# Substitutions in a minibinder against a peptidoglycan binding-like protein

The target was a peptidoglycan binding-like domain-containing protein from Hyphomicrobiales.

Target sequence: MFKSKRLSVAPDLLKVTSAAPIARGATGPRVVLLQDLLCDLGYALPKSRKNGRWDGIFGVETDAAVRQFQQSKGLKADGMVGPRTLAMLDLAILANPMLDLIDIVSYKAVQMQDRILPPQRRGNVAW

Starting binder sequence: LPYRSFSYIRRRTKELFAKNPAAAAAVREAYESGVSERTVERVASRLSPDDREIFLLLIQALR

Modelled complex:
């Protein structure tokens, strides 16, 4: 269970196991979330963003950032985002109170919009 | 009012807080204890229209 609001709002997007980590070659919304997390923690990823949008492609740049994060936390720097790496990402977000506030209020704003919109338009929040 | 994605709201909130510490403080106050309408109006009056939109959305969501 994630402690940060950031990871709590999309738990299914980041479900991983030791046998099925997020790694080089992955694509989609969970990679977008991962890229945004890494950027918040200081990993720039300039080739993975265009016009303020993450490309959602776990390529060489995202792999390098994950390895650098893993090394900084004393993890095996294998570029594979498994349960231990996700737990350390969660803790790193919590250690920054400004980022935690941003996540909380953004989630509450989405919840407010979901209450206002018709049920058929509610649902999964796109990153 | 157009639906805004989580990533859009979060990005704009990050930008707002970085550019305007008073807006960040008002939102924190609203979340933690409540914020006066006078404070909201004072902070909002100094924001660009785009920044004001995000600021007021966050304040409304916290009420």
């Amino acid at each position: 269970m994630f402690k940060s609001k950031r990871l709590s709002v999309a738990p299914d997007l980041l479900k991983v196991t030791s046998a099925a980590p997020i790694a080089r070659g992955a694509t989609g919304p969970r990679v977008v979330l991962l890229q945004d997390l890494l950027c918040d923690l200081g990993y720039a990823l300039p080739k993975s963003r265009k016009n303020g949008r993450w490309d959602g492609i776990f390529g060489v740049e995202t792999d390098a950032a994950v390895r650098q994060f893993q090394q900084s936390k004393g993890l095996k720097a294998d570029g594979m985002v498994g349960p231990r790496t996700l737990a350390m990402l969660d803790l790193a977000i919590l250690a920054n109170p400004m980022l935690d506030l941003i996540d909380i209020v953004s989630y509450k704003a989405v919840q407010m919009q979901d209450r206002i919109l018709p049920p058929q338009r509610r649902g999964n929040v796109a990153w | 009012l157009p639906y805004r994605s989580f990533s859009y709201i979060r990005r704009r909130t990050k930008e707002l807080f970085a550019k305007n510490p008073a807006a960040a403080a008002a939102v924190r106050e609203a979340y933690e204890s409540g914020v006066s309408e006078r404070t909201v109006e004072r902070v909002a009056s100094r924001l660009s229209p785009d920044d004001r939109e995000i600021f007021l959305l966050l304040i409304q969501a916290l009420r």

All structures and binding outcomes here were predicted by computation, and none was measured.

(1) Our model suggested that Ile9Val + Arg28Ala did not appreciably affect recognition of the target. In the binder's first helix, Ile9 had rested against target Ser106 and Ala109, and the shorter valine kept only Ser106. In its second helix, Arg28 had lain against target Leu101, which alanine hardly reached. The trimmed contacts appeared dispensable here, but with nothing gained, the starting design remained the current lead.

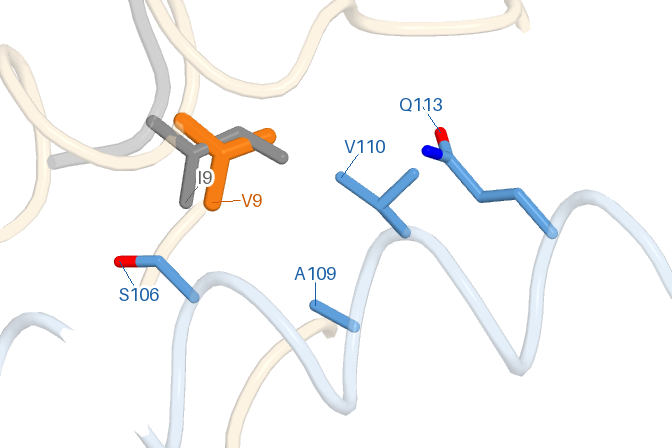
Ile9Val near target Ser106 and Ala109, with the old side chain in gray, the new one in orange and target residues in blue. Here and below, any dashes link polar atoms that lie close in one sampled model; the text counts only contacts that most of the models share.

(2) Modeling suggested that, with Lys14Leu + Leu57Gln, the binder retained its affinity. Leu14 still touched target Ile102 but could not form lysine's salt bridge to target Asp40. In the binder's fourth helix, polar Gln57 only grazed target Ala109 and Met112, where leucine had packed. These losses did not explain the even result, and neither substitution was kept.

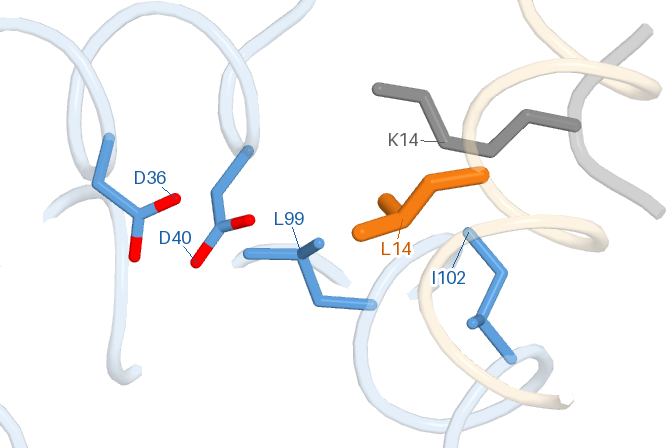
Lys14Leu beside target Asp36, Asp40 and Ile102.

(3) The Ile9Trp + Phe17Val mutant was predicted to bind about as well as the current lead. Tryptophan preserved the contacts with target Ser106 and Ala109 and added a hydrogen bond to target Gln113. Val17 kept only Met98 of the hydrophobic target patch, Met98, Leu101 and Ile102, that phenylalanine had covered. A gain may have offset a loss, and the lead stayed unchanged.

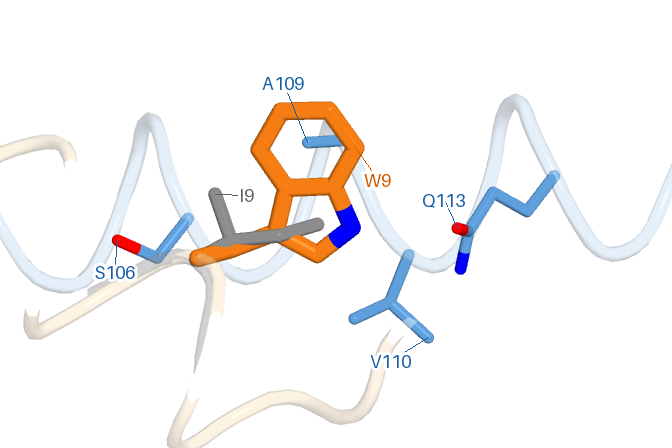
Ile9Trp with target Ser106, Ala109 and Gln113.

(4) With Arg4Lys + Ala24Gly applied, predicted binding was maintained. Binder residue 4 made a backbone hydrogen bond to target Gln113 with either side chain, and binder residue 24 only brushed target Leu101 before and after. So little changed at the interface that the result made sense, and the pair was set aside.

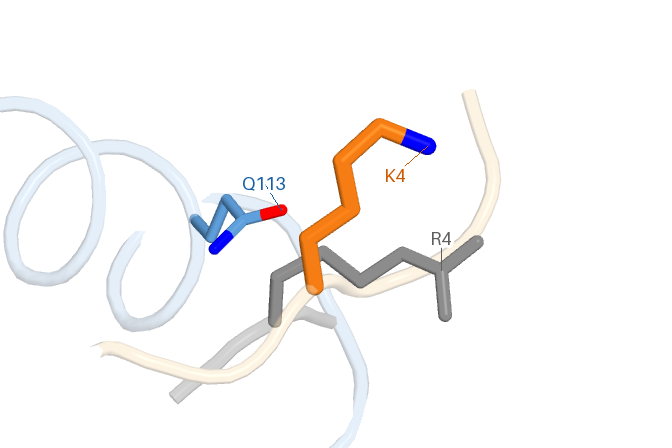
Arg4Lys next to target Gln113.

(5) Versus the current lead, the Ser5Val + Phe6Tyr mutant was predicted to be the stronger binder. Ser5 had scarcely met the target, whereas valine packed against target Val110. Tyr6 kept target Ser106, Tyr107 and Val110 but exchanged target Val125 and Trp127 for Val9. The whole binder shifted, and its Tyr3 left target Gln113, Asp114 and Leu117 for target Val9 and Leu33. Better nonpolar coverage of target Val110, now also touched by binder Ile9, may have helped. Both substitutions were carried forward.

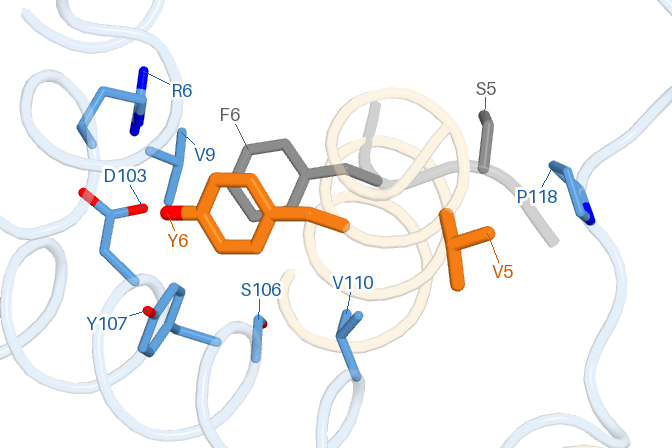
Ser5Val + Phe6Tyr among target Val9, Ser106, Tyr107 and Val110.

(6) Our model suggested that Leu57Ala + Leu62Phe hindered recognition of the target. Binder Leu57 had contacted target Ala109 and Ile116, and binder Leu62 had contacted target Val105 and Lys108. The mutant could not be placed reliably, so its contacts were unknown. Shrinking one leucine while enlarging the other may have spoiled the fit of the fourth helix, and the pair was dropped.

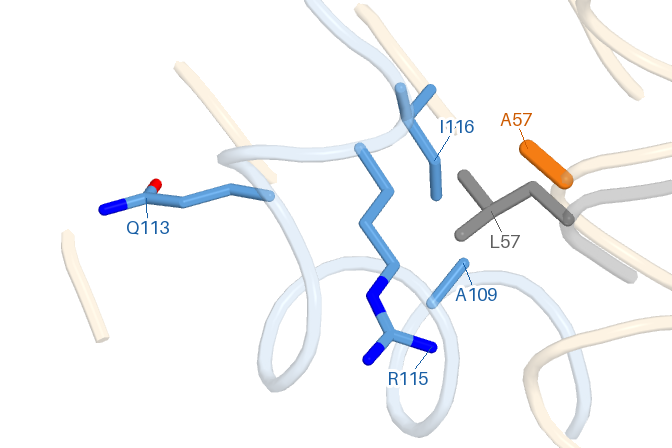
The Leu57Ala site with target Ala109 and Ile116.

(7) Modeling suggested that, with Tyr3Ile + Ile9Val, the binder lost affinity. Tyr3 had touched target Val9, Ala10, Leu33 and Trp127; isoleucine kept Leu33 and met target Leu13 and Pro29 instead of the rest. Valine at binder position 9 again lost target Ala109. Its tolerance in mutant 1 pointed toward the missing aromatic ring as the cause, although the pose had changed since then. The lead was retained.

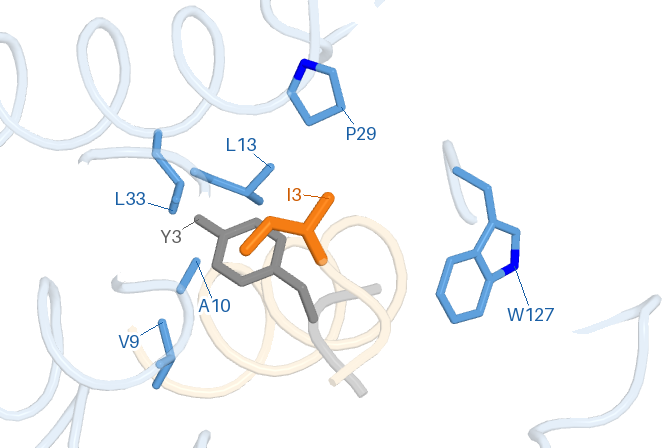
Tyr3Ile amid target Val9, Ala10, Leu13, Pro29 and Leu33.

(8) The Arg4Leu + Arg10Lys mutant was expected to bind less avidly than the current lead. Binder residue 4 moved from target Trp127 to Arg53. Lys10 kept the salt bridge to target Asp36 and added others to target Asp40 and Asp103, while remaining near the positive target Arg6. Elsewhere, binder Tyr3 and Tyr6 lost target Val9, and binder Thr13 lost its hydrogen bond to target Ser106. The extra salt bridges apparently failed to compensate, and the mutant was discarded.

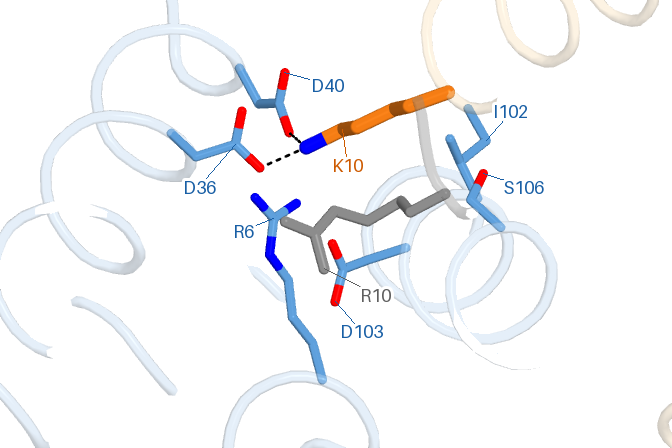
Arg10Lys with target Arg6, Asp36, Asp40 and Asp103.

(9) With Arg4Glu + Tyr31Trp applied, computed binding was reduced. Binder Arg4 had leaned on target Trp127, and binder Tyr31 on target Leu101 and Ile104. No dependable arrangement emerged for the mutant. The charge reversal, the bulkier ring or both could have been responsible, and neither went forward.

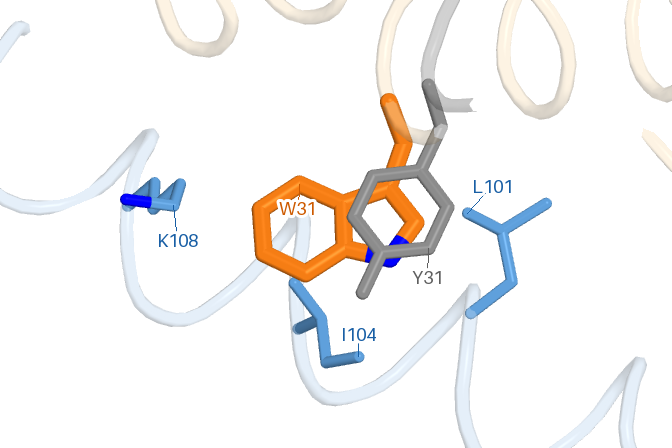
The Tyr31Trp site with target Leu101, Ile104 and Lys108.

(10) Versus the current lead, the Tyr6Arg + Arg28Met mutant was modeled as the weaker binder. Tyr6 had nestled among target Val9, Ser106, Tyr107 and Val110, while Arg28 had touched target Leu101. The mutant's placement was too uncertain to give new contacts. Putting a charge into tyrosine's largely nonpolar site seemed the likelier problem, since binder position 28 had accepted alanine earlier. The lead stood.

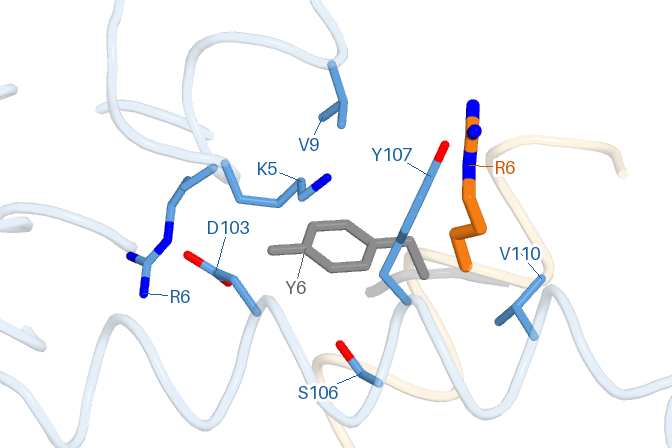
The Tyr6Arg site with target Arg6, Val9, Tyr107 and Val110.

(11) Our model suggested that Arg11Pro + Tyr31Arg left recognition essentially unaffected. Proline removed a positive charge near target Arg121 and made no lasting contact. Arg31 lay against target Leu101 and Ile104 as tyrosine had, presumably through its aliphatic stem. Relief of repulsion may have balanced proline's usual cost in a helix and some packing lost by binder Tyr3 and Tyr6. Neither substitution was adopted.

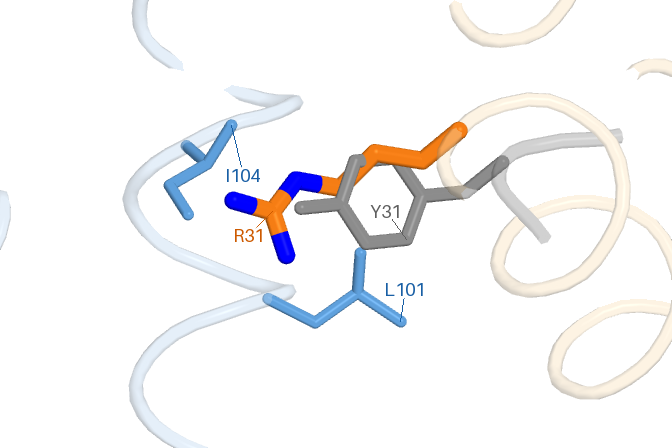
Tyr31Arg beside target Leu101 and Ile104.

(12) Modeling suggested that, with Ala24His + Val27Ile, the binder gained affinity. Ala24 had made no consistent contact, but histidine reached target Met98. Ile27 stayed on target Val105 with a slightly larger hydrophobic side chain. Together they plausibly filled space between the binder's second helix and the target's helix, and this mutant became the current lead.

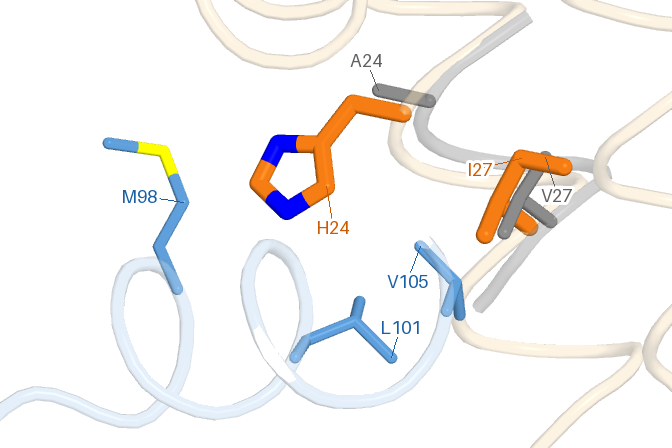
Ala24His + Val27Ile with target Met98, Leu101 and Val105.

(13) The Arg4Leu + Ser7Glu mutant was predicted to bind about as well as the current lead. Leucine removed a like charge near target Arg53 but found no stable partner. Ser7 had lacked one too, and glutamate only skimmed target Val32. Both binder positions seemed peripheral in this pose, and the lead did not change.

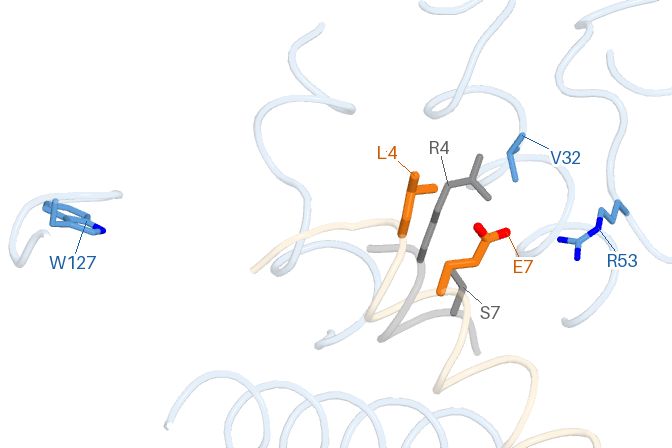
Arg4Leu + Ser7Glu with target Val32, Arg53 and Trp127.

(14) With Arg4Leu + Val5Ser applied, modeled binding was reduced. Val5, which in this lead touched target Ile116, gave way to a serine against target Ala126, and Leu4 made a backbone hydrogen bond to target Gln113. The binder shifted toward contacts resembling the starting ones: its Ile9 lost target Val110, and its Thr13 lost the hydrogen bond to target Ser106. Because Arg4Leu had been tolerated in mutant 13, Val5 plausibly helped hold the newer pose. The lead was kept.

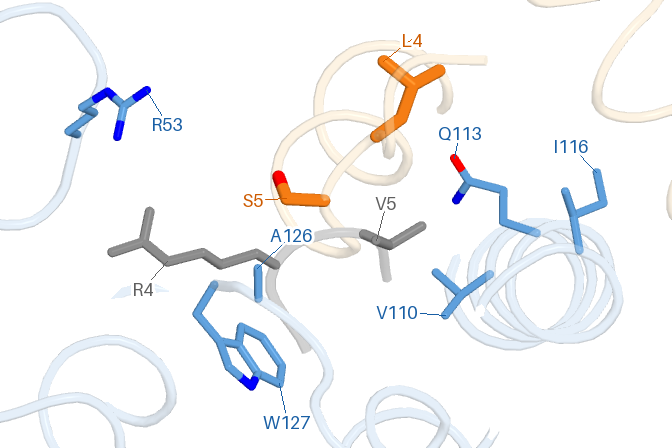
Arg4Leu + Val5Ser with target Val110, Gln113, Ile116 and Ala126.

(15) Versus the current lead, the Ser7Glu + Tyr31His + Gln60Arg mutant was predicted to be the stronger binder. The local contacts did not explain this. Glu7 brought a like charge near target Asp36, His31 kept target Leu101 but lost Ile104, and Arg60 largely gave up glutamine's contact with target Met112. Binder Tyr3 did regain target Val9 and Ala10, which may have contributed. All three substitutions went forward.

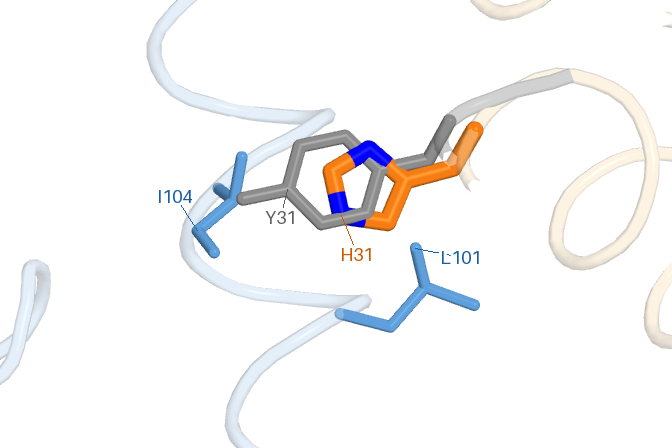
Tyr31His next to target Leu101 and Ile104.

(16) Our model suggested that Arg10His + Arg60Gln enhanced recognition of the target. Arg10 had formed a salt bridge with target Asp36 while crowding the positive target Arg6. Histidine, smaller and mostly neutral, gave up the bridge and fitted against target Arg6, Ile102 and Ser106, probably with less repulsion. Restored Gln60 again packed against target Met112, and binder Tyr6 gained a hydrogen bond to target Asp103. Both substitutions entered the lead, their separate contributions unresolved.

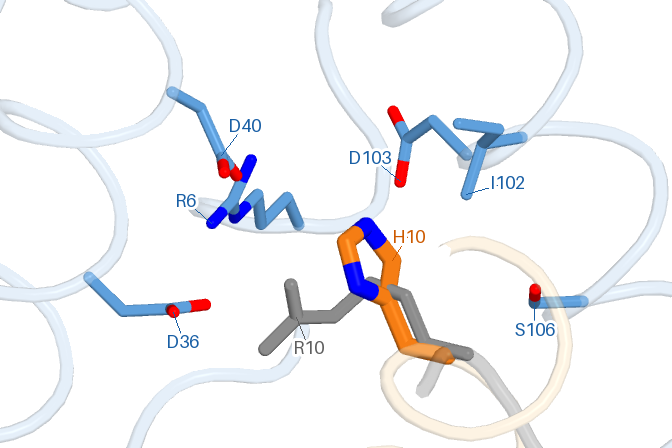
Arg10His among target Arg6, Asp36, Ile102 and Ser106.

(17) Modeling suggested that, with Val5Ala + His10Met, the binder lost affinity. Alanine still touched target Val110, though with less nonpolar surface to offer. Methionine kept target Arg6 but lost Ile102 and Ser106, hinting that shape mattered at binder position 10 as well as charge. Either substitution could have been costly, and neither was kept.

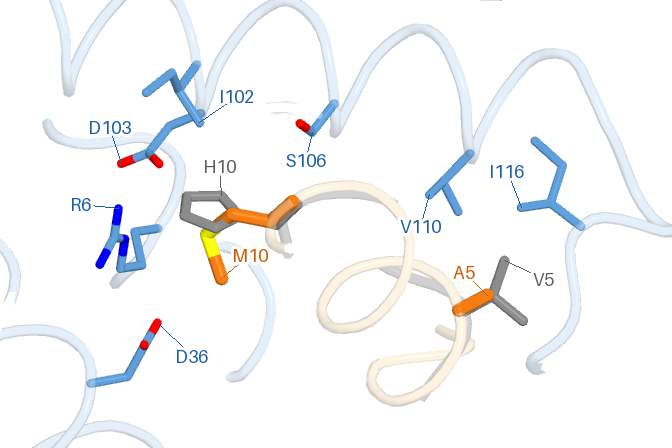
Val5Ala + His10Met with target Arg6, Ile102, Ser106 and Val110.

The best design overall was mutant 16, predicted to bind far better than the start. It carried Ser5Val + Phe6Tyr + Ser7Glu + Arg10His + Ala24His + Val27Ile + Tyr31His, and its interface was modeled with confidence.

Final binder sequence: LPYRVYEYIHRRTKELFAKNPAAHAAIREAHESGVSERTVERVASRLSPDDREIFLLLIQALR

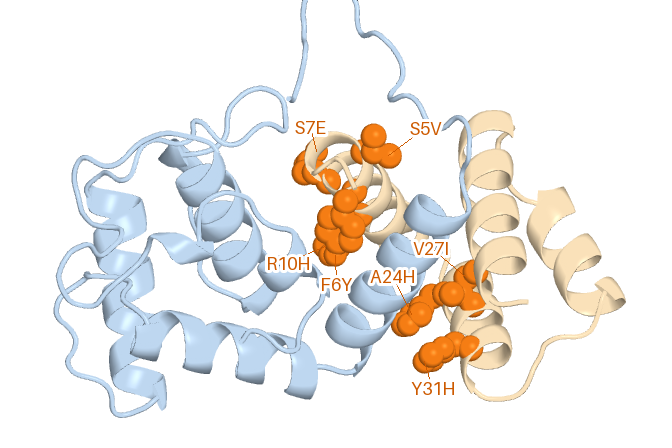
The final complex, with the target in pale blue, the binder in pale orange and side chains that differ from the start as orange spheres.

So what did this target want from a binder? The predictions favored broad, mostly nonpolar coverage of the target helix running from Met98 to Met112. Binder Phe17, His24 and Ile27 covered target Met98, Leu101, Ile102 and Val105, while binder Leu57, Leu58, Gln60, Ala61 and Leu62 continued the coverage to target Met112. Binder position 31 was more permissive, accommodating tyrosine, arginine or histidine.

On the binder's first helix, the predictions favored tyrosines at positions 3 and 6 against target Val9, with valine at 5 and isoleucine at 9 against target Val110. Binder Tyr6 and Thr13 supplied hydrogen bonds to target Asp103 and Ser106, respectively. At binder position 10, beside target Arg6, the favored design had a compact, mostly neutral ring.

The predictions argued against a charge at binder position 6, losing the ring at 3, shrinking Val5, placing lysine or methionine at 10, reshaping Leu57 and Leu62 together, and combining Glu4 with Trp31, although each warning came from paired substitutions. Salt bridges were a poor guide to predicted affinity, and close packing in the shifted pose appeared to matter more.